The starting design is a nanobody set against a mostly helical, acid-rich surface of an anti-sigma factor from Actinomycetes.

Target: MSDDITGGPDADADETHGTDEIDGVSIELSNDEALVLFEWLAHRDEAGDLPLEDAAEQRVLSDIHAGLEIALEDALSPEYAELLAAARKNVRDAPQ

Starting nanobody: EVQLVESGGGLVQAGGSLRLSCVASGIDLSRRLIAWYRQPPGNERDWVATIGLRKTKYADSVKGRFTVSRDNAKNTLYLQMNSLEPEDTATYYCWDRYHEIWGQGTLVTVSS

Backbone model:
């Protein structure tokens, strides 16, 4: 009985199991933080000025940069400069 | 030194097509966000499109008619313009956001 499955009927509970889960780490950024990081990564890639020790590091940074472009509505905006300036101000002024 | 050089402008009749080129030196266009802008005679520059690493965004006025693409082997960005209208008459510029560098522009005139 409920035991029967008291965790309630079965199948739905199972769906909270991470059935499409991929091993990974997620980090949550505000939109402002993501935009600031996106801009910073672009300049580092252009300048090539990070003291990277392995090609894997460059690959990870490139993947983050491209992923941020996909995630950010503002990345390709014609108002980008104004949006970036506001994002930087918000991040600098955020409560700790 | 970063330079952008546009070409391919000219006179075309309404309904026609034209392909503009933007050849870059000093930067690798495949890793850059580059935009196309246009300046109609006597008016301010208007944004046309931005090509990013994975996505492209277009102004509403050109969606479906203009397509941006790049040829990484030639370090060249293209703007394919179809179904041209007289209001598309402008000098067209490519623009590198990170260096804030403009090309000299190429004039497109669409006659009715």
């Amino acid at each position: 009985m409920s035991d029967d499955i008291t965790g309630g009927p079965d199948a739905d509970a199972d769906e909270t199991h991470g059935t499409d889960e991929i091993d990974g780490v997620s980090i949550e950024l505000s939109n402002d933080e993501a935009l600031v990081l996106f801009e910073w990564l672009a300049h580092r890639d252009e300048a090539g000025d990070l003291p990277l020790e392995d090609a894997a590091e460059q690959r990870v940074l490139s993947d983050i940069h491209a992923g941020l472009e996909i995630a950010l509505e503002d990345a390709l905006s014609p108002e980008y400069a104004e949006l970036l300036a506001a994002a930087r101000k918000n991040v600098r002024d955020a409560p700790q | 030194e970063v330079q952008l050089v546009e070409s391919g402008g000219g006179l075309v009749q309404a309904g026609g097509s034209l392909r503009l080129s933007c050849v870059a030196s000093g930067i690798d266009l495949s890793r850059r966000l580059i935009a196309w802008y246009r300046q109609p005679p006597g008016n301010e520059r208007d944004w046309v499109a931005t090509i990013g690493l994975r996505k492209t965004k277009y102004a509403d006025s050109v969606k479906g008619r203009f397509t941006v693409s790049r040829d990484n082997a030639k370090n060249t960005l293209y703007l394919q313009m179809n179904s041209l209208e007289p209001e598309d008459t402008a000098t067209y510029y490519c623009w590198d956001r990170y260096h804030e560098i403009w090309g000299q522009g190429t004039l497109v005139t669409v006659s009715s």

Residues are numbered sequentially along each chain, not by an antibody scheme. The structures are computed, and every verdict rests on a prediction rather than a measured affinity.

In the nanobody's CDR1, R31 and R32 form salt bridges with the target's D45 and E46, while L33 rests against its F38 and L76. CDR2 lies along the target's H65, A66, E69 and I70 and also reaches L76. CDR3 meets the target's H43, E46, A75 and Y80, and framework residue W47 leans on its P78. Each round changes the nanobody and compares the result with the parent sequence, the best design so far.

What happens to binding if we go with K55→N? Very little, by the prediction. In CDR2, K55 lies against the target's I70 and hydrogen-bonds to that residue's backbone. The shorter asparagine gives up both but keeps the bond from its own backbone to the target's E69, which may be the more important link. The parent sequence stands.

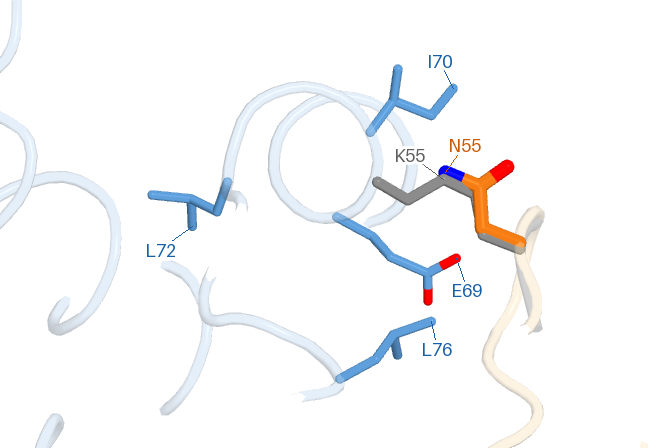
K55→N near the target's E69, I70 and L76, with the old side chain gray, the new one orange and target residues blue. Throughout, dashed lines are the polar contacts of just the one model drawn; some don't hold up in repeat predictions, and the text doesn't count them.

Is the variant with G26→Y and R31→K going to bind the target worse? No, it is predicted to bind about equally. In CDR1, G26 only grazes the target's E46, and tyrosine finds no lasting partner. Lysine at 31 loses the salt bridge and just brushes the target's D45, though it remains positively charged. Neither change is kept.

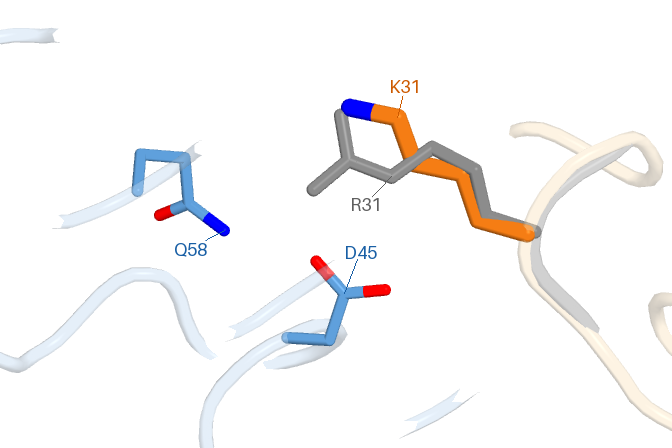
R31→K beside the target's D45 and Q58.

Is binding gained or reduced with L33→F and T50→D together? Sharply reduced, in the model. Originally, L33 and CDR2's T50 both touch the target's L76, and L33 also meets F38. The variant cannot be placed reliably, so its contacts are unknown. A carboxylate beside a leucine on an acidic target could be costly, but the blame cannot be divided between the changes. Both are dropped.

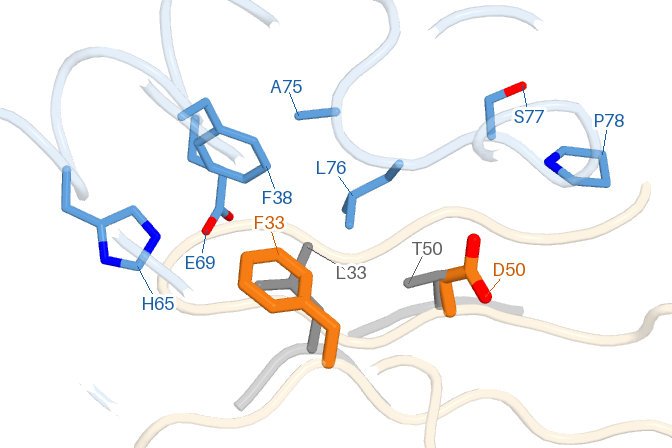
L33→F and T50→D, with target residues including F38, E69 and L76.

Can we get a call on R31→Y: keep, cut, or indifferent? Cut; predicted binding worsens. Tyrosine trades the salt bridge with the target's D45 for a glancing touch. Lysine also lost that bridge, in a variant that held level, so the difference may lie in keeping positive charge near an acidic surface.

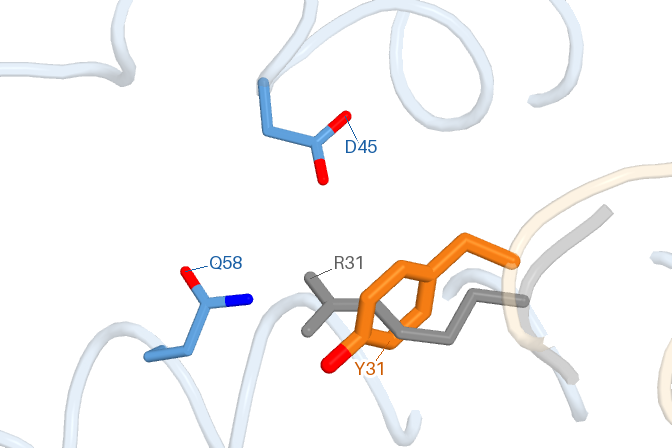
R31→Y next to the target's D45 and Q58.

A quick check on R97→Q: gain, loss, or wash? A predicted loss. This CDR3 arginine lies against the target's Y80 and hydrogen-bonds to the backbone of its A75. Glutamine keeps the ring contact but not the bond, probably because it lacks arginine's reach. R97 stays.

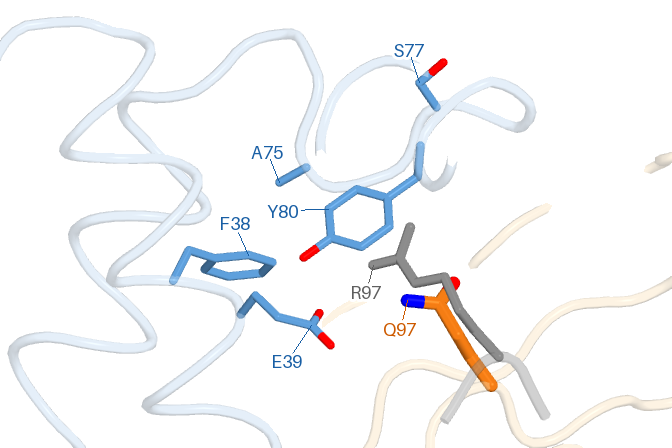
R97→Q, with target residues including A75, S77 and Y80.

How does binding respond to R54→V? It is predicted to improve. In CDR2, arginine touches the target's A66 and I70, whereas valine settles against E69 and I70, with its backbone still bonded to E69. A compact, nonpolar side chain may fit this helix face better than a long, flexible one, even with an acid nearby. V54 enters the parent sequence.

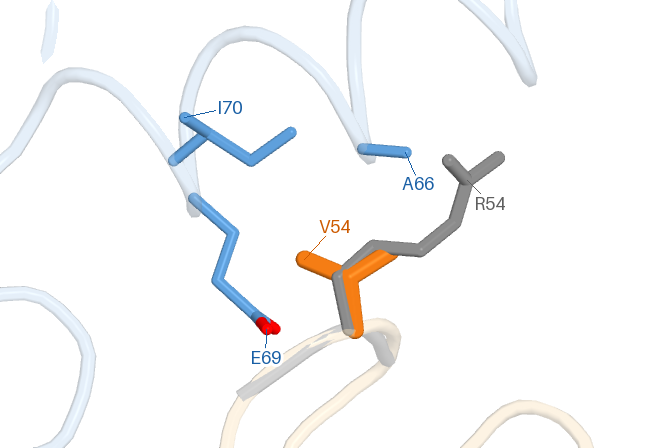
R54→V against the target's A66, E69 and I70.

Will R31→K on its own bind the target worse? No, about equally, according to the model. In this parent sequence, R31 has a hydrogen bond to the target's S62 as well as its bridge to D45. Lysine keeps only a faint touch on D45, which again suggests that the charge matters more than the exact pairing. Arginine is retained.

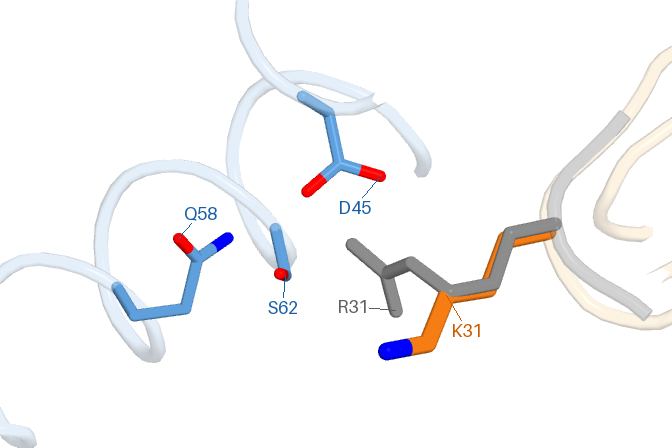
R31→K with the target's D45, Q58 and S62.

Is binding gained or reduced with R32→K? Neither; the prediction is essentially unchanged. R32 in CDR1 now bridges to both D45 and E46 of the target. Lysine lets go of D45 but still lies along E46 and pairs with its charge, which seems to be enough. The change is not adopted.

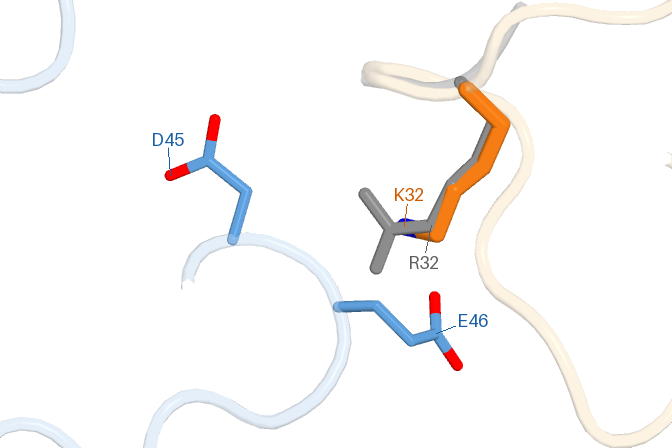
R32→K beside the target's D45 and E46.

What is the call on L33→Y: keep, cut, or indifferent? Keep; modelled binding improves. Tyrosine preserves leucine's contacts with the target's F38 and L76, extends to E69, and hydrogen-bonds to H65 and E69. A ring with a polar tip plausibly suits a site that is nonpolar on one side and polar on the other.

Elsewhere, the nanobody's K55 gains contact with the target's L76. Its R32 loses the bridge to D45, its L53 no longer presses against E69, and its H99 loses a hydrogen bond to E46. Y33 joins V54 in the parent sequence.

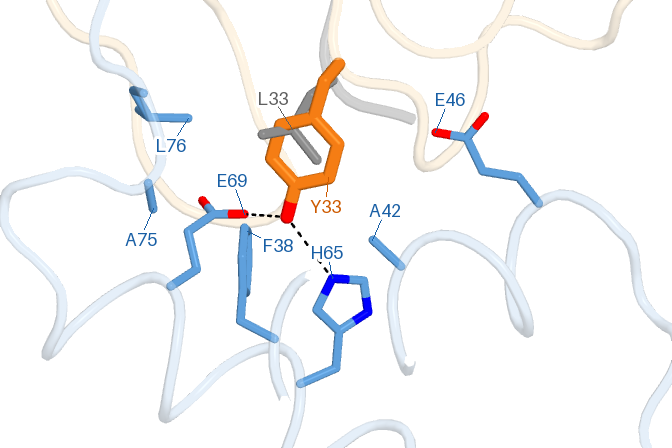
L33→Y among target residues including F38, H65, E69 and L76.

With Y33 in place, is R97→Q a gain, a loss, or a wash? A large loss, as computed. Once more, glutamine stays against the target's Y80 but drops the hydrogen bond to the A75 backbone. The repeat supports a role for that bond, although the contacts do not explain why the penalty is steeper here. R97 remains.

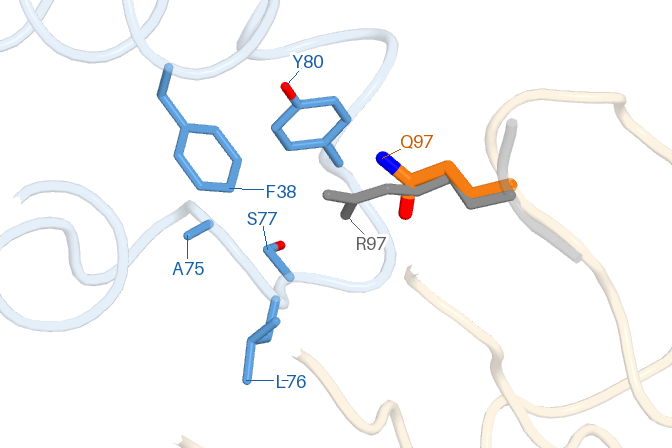
R97→Q near the target's A75, L76 and Y80.

What happens to binding if we try R32→K in this parent sequence? It is expected to stay roughly the same. Lysine reproduces arginine's close contact and salt bridge with the target's E46, so either base seems to serve. The neighboring R31 sits less snugly against the target's D45, at no evident cost. The parent sequence is left alone.

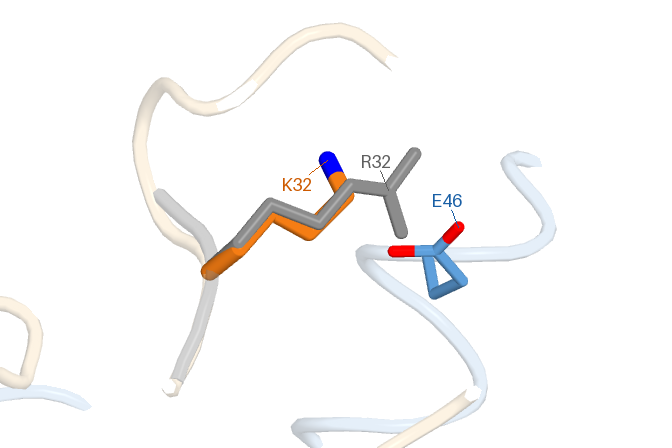
R32→K alongside the target's E46.

Is the Y33→N variant going to bind the target worse? Yes, far worse in the prediction. Asparagine only skims the target's F38, A75 and L76, and makes neither of tyrosine's hydrogen bonds to H65 and E69. The nanobody's K55 also loses its bond to the target's I70 backbone. Polarity alone appears insufficient without the bulk to fill this site, and Y33 stays.

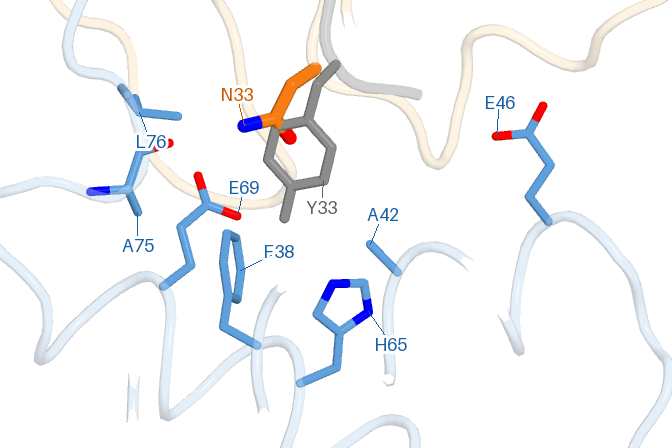
Y33→N among target residues including F38, H65, E69, A75 and L76.

Is binding gained or reduced with K55→R plus R97→T? Reduced, the model says. Arginine at 55 keeps the links to the target's E69 and L76, but leaves I70 and bonds to the backbone of L72. Threonine at 97 holds neither A75 nor Y80. The glutamine results make position 97 the likelier cause, though neither change is tested alone. Both are discarded.

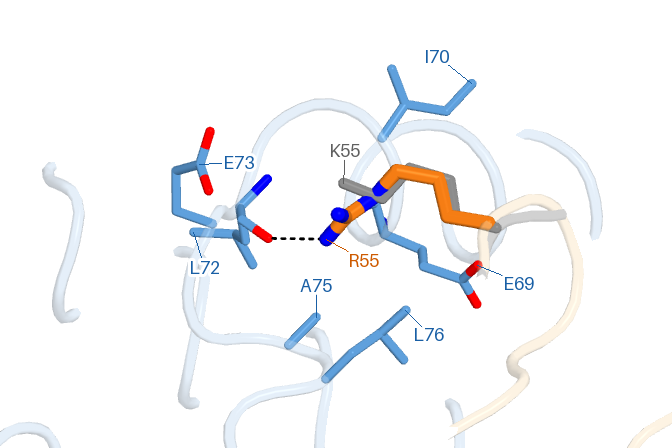
K55→R, with target residues including E69, I70, L72 and L76.

Should we keep R32→Q, cut it, or be indifferent? Indifferent; predicted binding is flat. Glutamine replaces the salt bridge and close contact with a hydrogen bond to the same target residue, E46, and the nanobody's R31 again eases away from D45. Taken with the lysine results, this suggests that a polar partner for E46 is enough, charged or not. The parent sequence keeps R32.

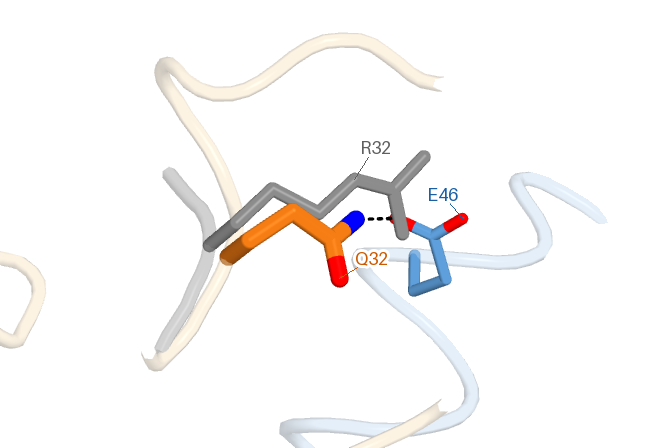
R32→Q next to the target's E46.

A quick check on R31→K with V54→P: gain, loss, or wash? A large predicted loss. Lysine again makes only slight contact with the target's D45. Proline still rests on the target's E69 and I70, but it has no backbone NH to donate, and the hydrogen bond to E69 disappears.

The nanobody's K55 also loses its hold on the target's L76 and E69 backbone, while Y33 gains close contact with H65 and H99 regains its bond to E46. Because R31→K alone made little difference in an earlier parent sequence, proline is the likelier cause. Neither change goes forward.

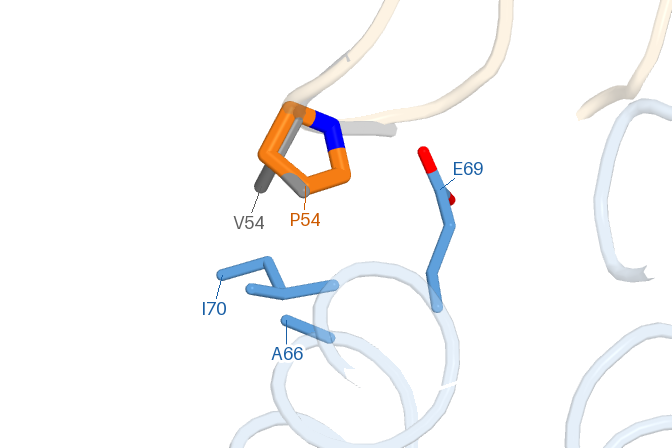
V54→P against the target's A66, E69 and I70.

What happens to binding if we go with Y98→R and H99→L? It improves, by the prediction. In CDR3, Y98 lies against the target's H43 and E46. Arginine keeps those contacts and adds salt bridges to E39 and E46, while position 99 has no steady partner before or after. The new charge pairing is the natural explanation, but a contribution from leucine cannot be excluded. Both changes are kept.

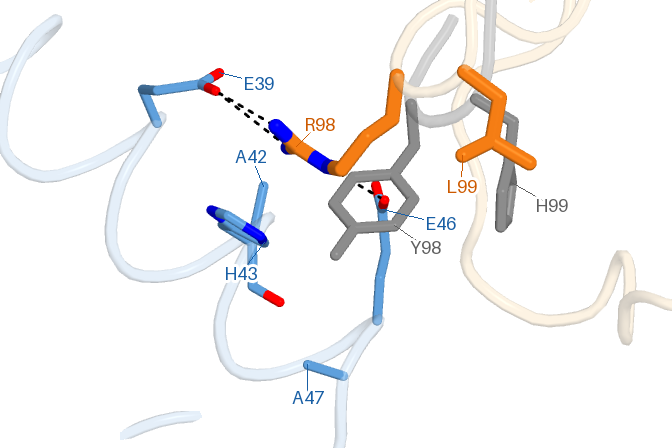
Y98→R and H99→L, with target residues including E39, H43 and E46.

The best design overall carries L33→Y, R54→V, Y98→R and H99→L. It is predicted to bind far better than the starting nanobody, and its interface is modelled with confidence.

Final nanobody: EVQLVESGGGLVQAGGSLRLSCVASGIDLSRRYIAWYRQPPGNERDWVATIGLVKTKYADSVKGRFTVSRDNAKNTLYLQMNSLEPEDTATYYCWDRRLEIWGQGTLVTVSS

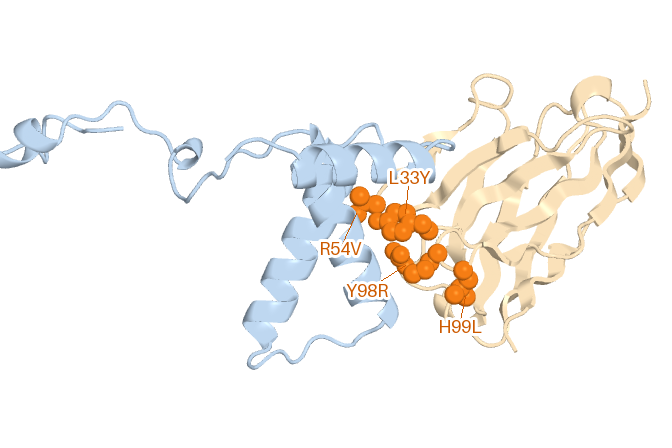
The final complex, with the target pale blue, the nanobody pale orange and the side chains that differ from the start as orange spheres.

So what does this target want from a binder? The predictions favor tyrosine at nanobody position 33, spanning the target's nonpolar F38 and L76 and its polar H65 and E69. They favor arginine at 97, reaching the A75 backbone beside Y80, and a compact residue such as valine at 54, with its backbone free to bond to E69. Along the target's acidic stretch of E39, D45 and E46, they favor a positive charge at 31 and probably arginine at 98. Position 32 accepts arginine, lysine or glutamine, and 55 tolerates asparagine in the starting design. The nanobody's W47, L53 and K57 also contact the target but are untested.

The predictions argue against a small polar residue at 33, a shorter neutral one at 97 and tyrosine at 31. Proline at 54 and the pairing of F33 with D50 also look best avoided, although that evidence comes only from combined changes.